The target is an MmpS family transport accessory protein from Micromonospora, possibly a single domain of it.

Target sequence: MTVVYEVTGSGEADIAYFDAESDLIHVDSAKLPWRTTIRTNGASRVRLEADWVDMEYDGLLECTVTISGTGTPVVLKERSYGSIWCAPE

Starting nanobody, numbered sequentially along the chain: QVQLQESGGGLVQPGGSLRLSCAASGSIFGIFRMGWYRQTPGNQRELVATINFNGRTAYADSLKGRFTISRENAENTVYLQMNSLKPEDTAIYYCKYKVKTWSGIIPDYWGQGTQVTVSS

Every structure and every effect on binding below is a computer prediction, not a measurement.

Round 1 pairs p.Phe29Ser in the binder's CDR1 with p.Ile51Val in CDR2, and is predicted to destabilize the complex. Both substitutions shorten a side chain, but neither the starting design nor the variant docks convincingly, so contacts cannot explain the difference.

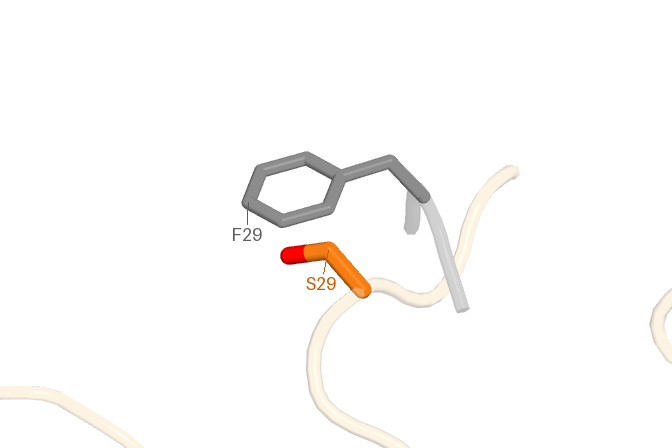
The p.Phe29Ser site, with the old binder overlaid on the new pose, has no target residue near enough to draw; close-ups show old side chains gray, new ones orange and target residues blue. The close-ups each come from a single predicted structure, whose polar contacts are dashed; some don't hold up in repeat predictions, and the text doesn't count them.

In round 2, p.Asn52Arg in CDR2 and p.Gly104Trp in CDR3 are predicted to destabilize the complex. The added charge and bulk bring no reliable binding mode, and the starting design stays.

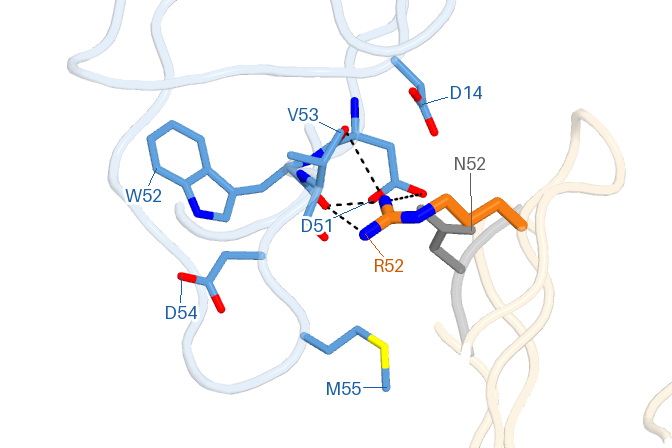
The p.Asn52Arg site with target Asp14, Asp51 and Trp52 through Met55.

Round 3 tries p.Gly104Met and p.Ile105Tyr, and the prediction is a less stable complex. With these larger CDR3 side chains the binder's placement remains uncertain, leaving no contacts to interpret.

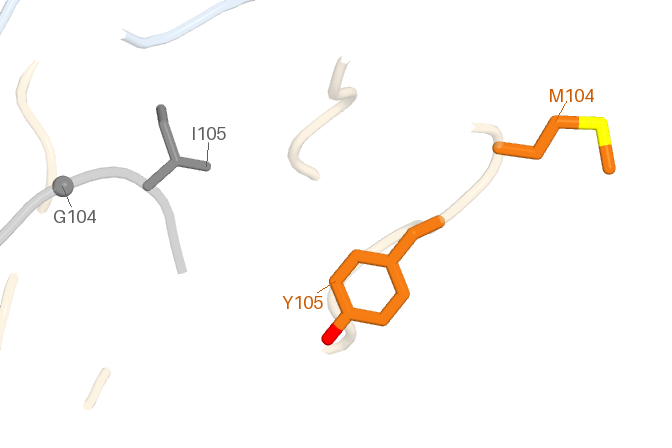
The p.Gly104Met and p.Ile105Tyr sites, old binder overlaid on the new pose, with no target residue within drawing range.

Round 4 combines p.Phe29Met and p.Gly30His in CDR1, which are predicted to stabilize the complex greatly. A well-defined pose appears. Where glycine had no side chain, His30 hydrogen-bonds to target Glu49 and rests against both it and Trp85. A polar ring suits this pairing of an acid and an aromatic. Met29 makes no consistent contact, so histidine seems the likelier contributor, though the two are not separated. This becomes the best design so far.

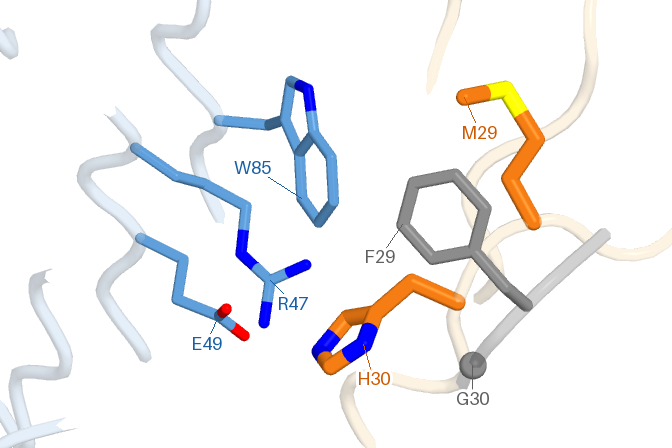
The p.Phe29Met and p.Gly30His sites with target Arg47, Glu49 and Trp85.

Round 5 brings p.Asn54Leu and p.Lys98Tyr, with a large predicted destabilization. Binder Asn54 had touched target Asp14 and His26 and hydrogen-bonded to His26 and Asp28, while Lys98 lay against target Ser83. The variant has no dependable pose. Leucine cannot make those hydrogen bonds and tyrosine removes a positive charge near an acidic surface, but their effects cannot be told apart. Both are dropped.

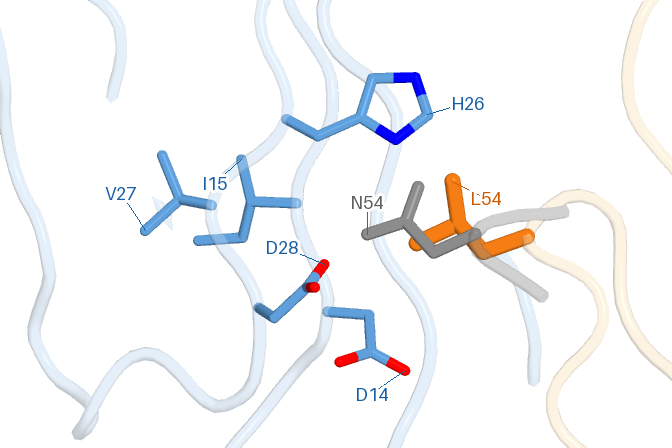
The p.Asn54Leu site with target Asp14, His26, Val27 and Asp28.

In round 6, p.Phe32Leu and p.Asn52Arg are predicted to destabilize the complex sharply. Binder Phe32 had covered target Ser83, Ile84 and Trp85, and Asn52 had hydrogen-bonded to target Asp14 and Asp51. No clear pose survives. Leucine may fill the aromatic site poorly, and arginine, despite its complementary charge, may be too long for asparagine's place.

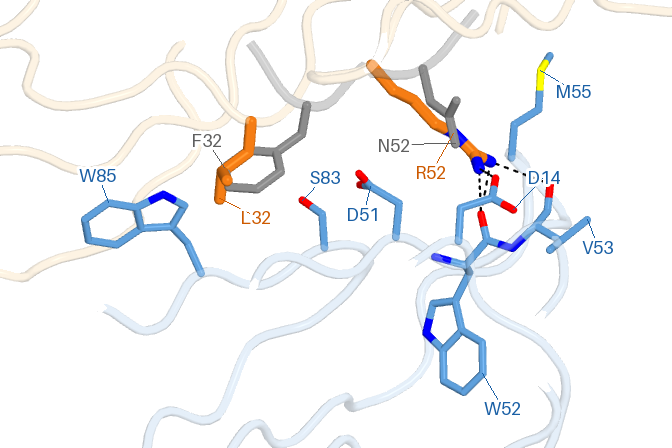
The p.Phe32Leu and p.Asn52Arg sites with target Asp14, Asp51, Ser83 and Trp85.

Round 7 makes three substitutions, p.Arg33Tyr, p.Asn54Ala and p.Ile106Phe, and the modelled complex is far less stable. The binder no longer settles in one place. Arg33 had formed salt bridges with target Asp51 and Asp58, which tyrosine cannot reproduce. That is a plausible cause, but Asn54's hydrogen bonds also go, and Ile106's fit against target Ser83 and Ile84 is altered.

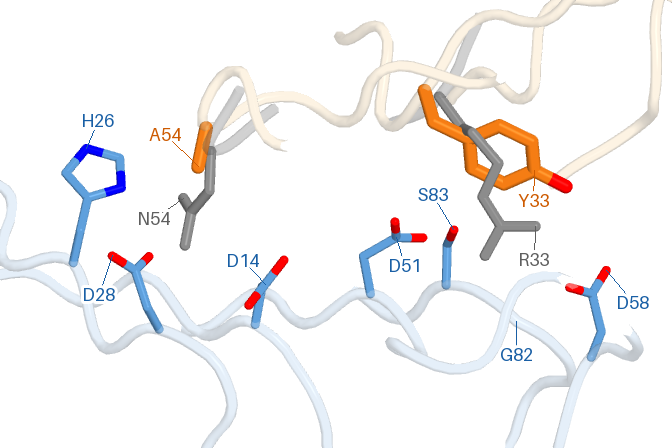
The p.Arg33Tyr and p.Asn54Ala sites, overlaid on the earlier pose, with target His26, Asp28, Asp51 and Asp58.

Round 8, with p.His30Tyr and p.Asn52Gln, is predicted to destabilize the complex severely. Binder His30 had bonded to target Glu49, and Asn52 to target Asp14 and Asp51; now the docking is unresolved. Both replacements can still hydrogen-bond, but they reach farther, which suggests that geometry matters at one or both sites.

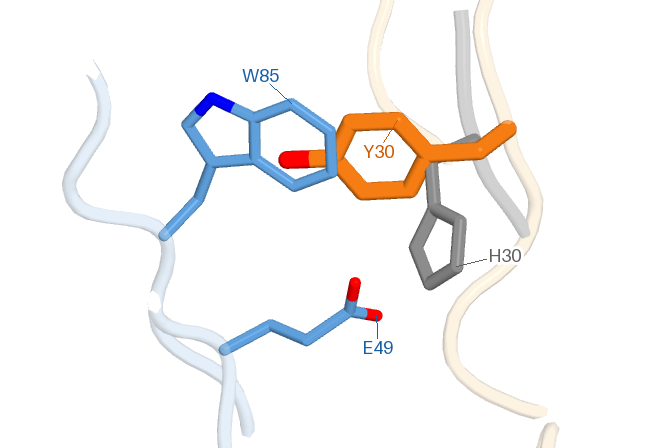
The p.His30Tyr site, overlaid on the earlier pose, with target Glu49 and Trp85.

For p.Phe32Tyr, p.Lys98Leu and p.Ile106Arg in round 9, the prediction is a major loss of stability. All three original side chains touched target Ser83, with Phe32 and Ile106 also reaching Ile84. The variant lacks a credible pose. A hydroxyl or a charge may be unwelcome on this partly hydrophobic patch, and the lost lysine may also matter. The round 4 design stays.

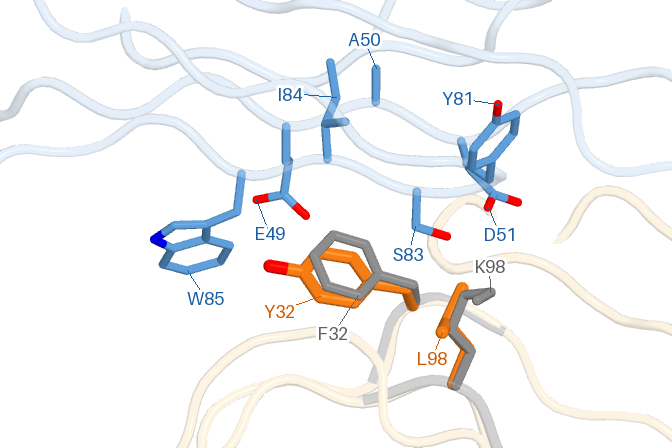
The p.Phe32Tyr and p.Lys98Leu sites, overlaid on the earlier pose, with target Glu49, Ser83, Ile84 and Trp85.

Round 10 introduces p.Ala58Lys and p.Lys98Arg, together predicted to stabilize the complex. Binder position 58 moves from touching target Met55 to lying along Glu56. Arg98 trades lysine's contact with target Ser83 for a salt bridge to target Asp58. Both basic side chains plausibly suit this acidic loop.

Elsewhere, binder Phe32 gains contact with target Glu49, and Arg33 settles against Asp51 and hydrogen-bonds to the Met55 backbone. Binder Asn52 loses its bond to target Asp51, and Arg56 its packing on Asp14. Both substitutions carry forward.

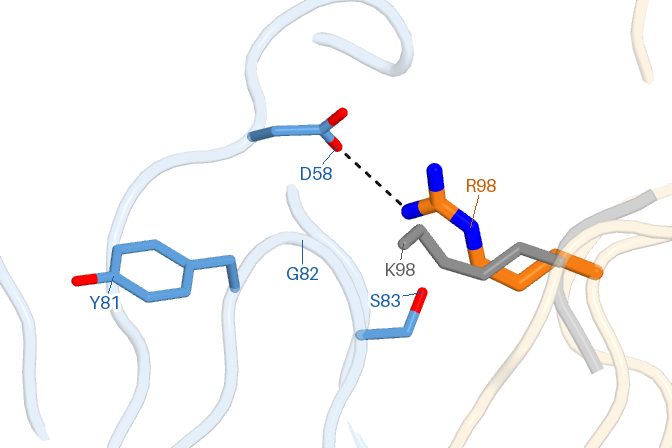
The p.Lys98Arg site with target Asp58, Tyr81, Gly82 and Ser83.

In round 11, p.Phe53His, p.Lys58Gln and p.Arg98Ala are predicted to destabilize the complex greatly. Binder Phe53 had spanned two target strands, Asp14 to Ala16 and Glu49 to Asp51, a footprint that smaller, more polar histidine may not fill. The other substitutions strip the positive charges beside target Glu56 and Asp58. Any of these could explain why the pose becomes indistinct.

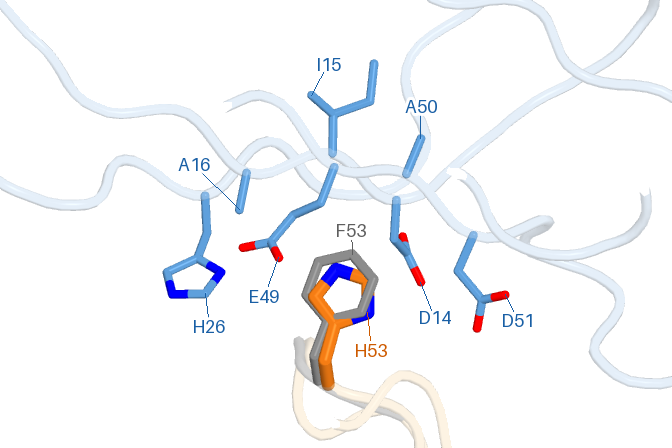
The p.Phe53His site, overlaid on the earlier pose, with target Asp14 to Ala16 and Glu49 to Asp51.

Round 12 tests p.Arg33Gly with p.Ile106Val, and a much less stable complex is predicted. Glycine removes binder Arg33's two salt bridges and its hydrogen bonds to the target backbone at Met55 and Gly82. Valine only trims the side chain facing target Ser83 and Ile84, so the missing arginine more likely explains the loss of a defined pose.

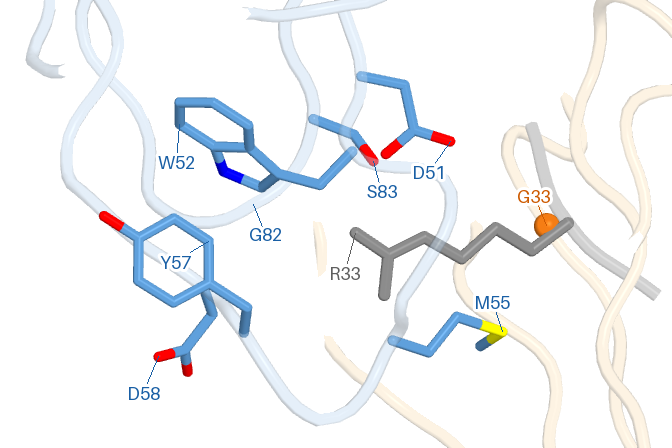
The p.Arg33Gly site with target Asp51, Met55, Asp58 and Gly82.

Round 13 combines p.Met29Ile, p.Thr50Gly and p.Asn54Ile, which are predicted to stabilize the complex substantially. Binder Ile29 leans on target Trp85, as Met29 had come to do, while Gly50 gives up most of threonine's contact with target Met55. Ile54 replaces asparagine's hydrogen bonds with packing against target Asp14, His26 and Asp28, so those bonds are evidently dispensable.

Binder Lys58 also gains a salt bridge to target Asp54, and Arg33 switches a backbone hydrogen bond from target Gly82 to Tyr57. Removing threonine may let the acidic loop sit differently, but no substitution can take sole credit. This is now the best design so far.

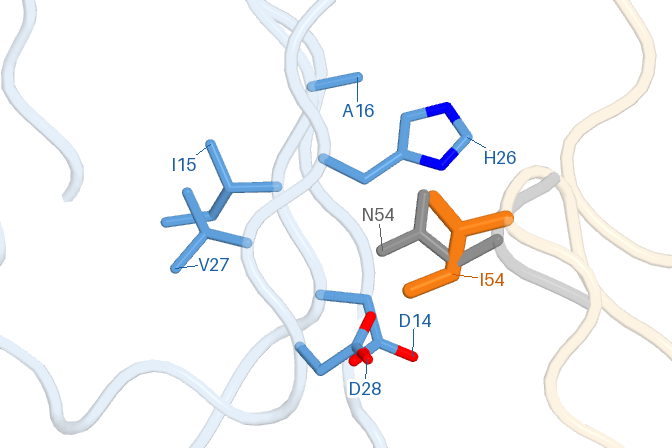
The p.Asn54Ile site with target Asp14, His26, Val27 and Asp28.

With p.Phe32Trp, p.Arg33Leu and p.Arg98Gly, round 14 is predicted to destabilize the complex markedly. Both binder arginines had paired with target Asp58, and Arg33 with Asp51 too; neither replacement can do so. Tryptophan may also crowd the site Phe32 occupied between target Glu49 and Trp85. No trustworthy pose remains.

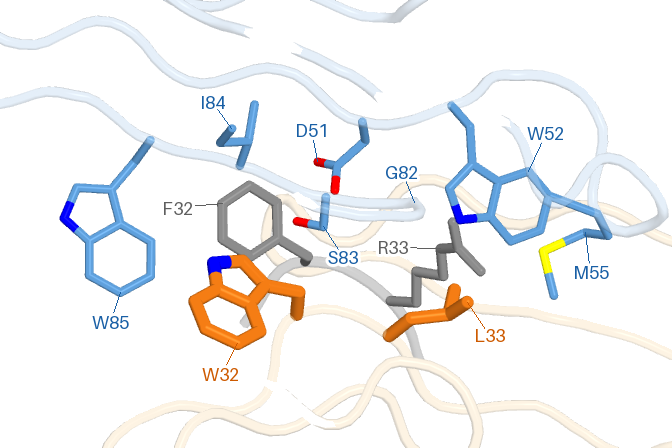
The p.Phe32Trp and p.Arg33Leu sites with target Asp51, Met55, Ile84 and Trp85.

Round 15 tries p.Phe32Met, p.Ile54Pro and p.Thr57Asn, giving a large predicted drop in stability. The binder still docks, but Met32 keeps only target Ser83, losing Glu49, Ile84 and Trp85. Pro54 retains target Asp14 and His26 but misses Asp28, and Asn57 loses threonine's faint contact with target Met55. Thinner packing probably accounts for the result, and all three are discarded.

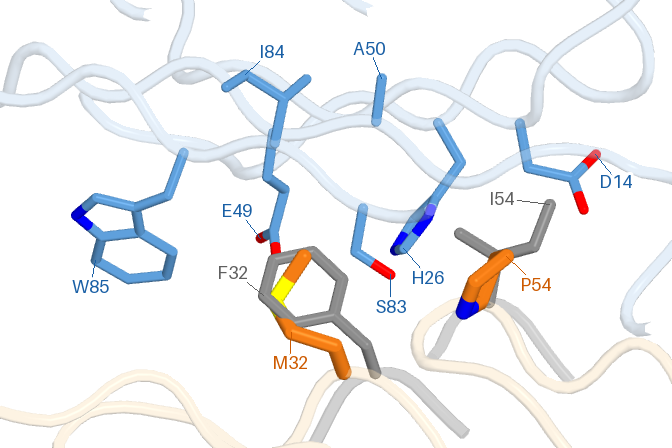
The p.Phe32Met and p.Ile54Pro sites with target Asp14, His26, Glu49, Ser83, Ile84 and Trp85.

In round 16, p.Lys58Arg and p.Ile106Leu are predicted to leave stability essentially unchanged. Binder Arg58 keeps the salt bridge to target Asp54 but not lysine's other one, to Glu56. Leu106 leaves target Ser83 and Ile84, which neighboring binder Ile105 takes over. Binder Tyr37 gains contact with target Glu56, while Arg56 loses Met55. These exchanges seem to cancel, and neither substitution is kept.

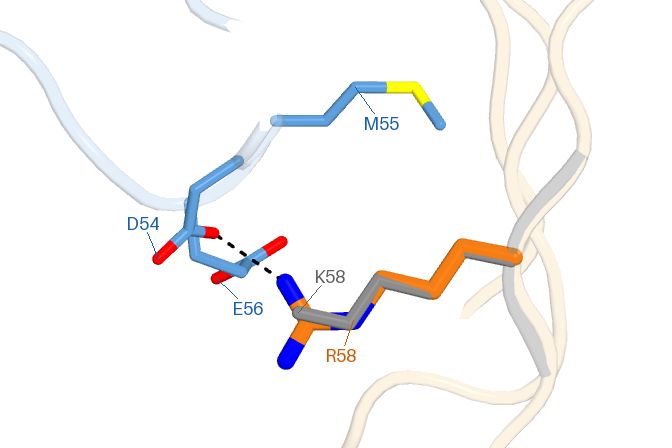
The p.Lys58Arg site with target Asp54, Met55 and Glu56.

The best design overall comes from round 13. It carries p.Phe29Ile, p.Gly30His, p.Thr50Gly, p.Asn54Ile, p.Ala58Lys and p.Lys98Arg, and is predicted to form a far more stable complex than the starting nanobody.

Final sequence: QVQLQESGGGLVQPGGSLRLSCAASGSIIHIFRMGWYRQTPGNQRELVAGINFIGRTKYADSLKGRFTISRENAENTVYLQMNSLKPEDTAIYYCKYRVKTWSGIIPDYWGQGTQVTVSS

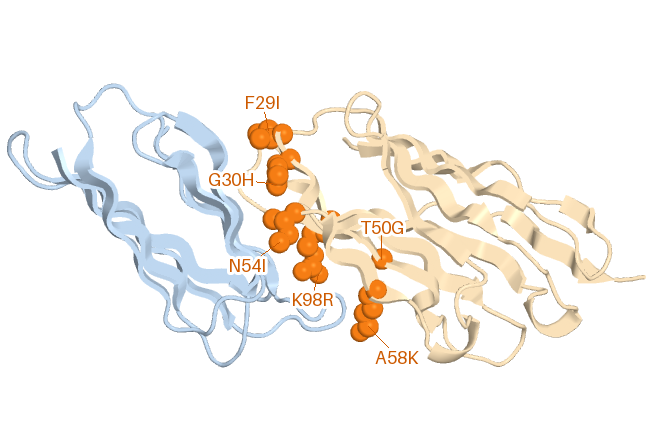
The whole final complex, with the target pale blue, the binder pale orange and side chains that differ from the start as orange spheres.

The predictions favor a binder that meets this target's acids with positive charge. Binder Arg33 bridges target Asp51 and Asp58, Arg98 also engages Asp58, Lys58 pairs with Asp54 and Glu56, and Arg56 with Asp14. Arginine appears tolerable at binder position 58.

On the target's strands, they favor closely fitted rings and hydrophobic side chains: binder His30 at Glu49 and Trp85, Phe32 over Ser83 to Trp85, and Phe53 across the strands bearing Ala16 and Ala50. Binder Ile29, Ile54 and Ile106 add packing around these, while compact, polar Asn52 hydrogen-bonds to target Asp14.

The modelled results argue against removing the charge at binder position 33 or 98, lengthening Asn52, or replacing His30, Phe32 or Phe53, even with similar residues. Because every round changes several positions, these cautions are inferences, best supported where they recur, at binder positions 32, 33, 52 and 98.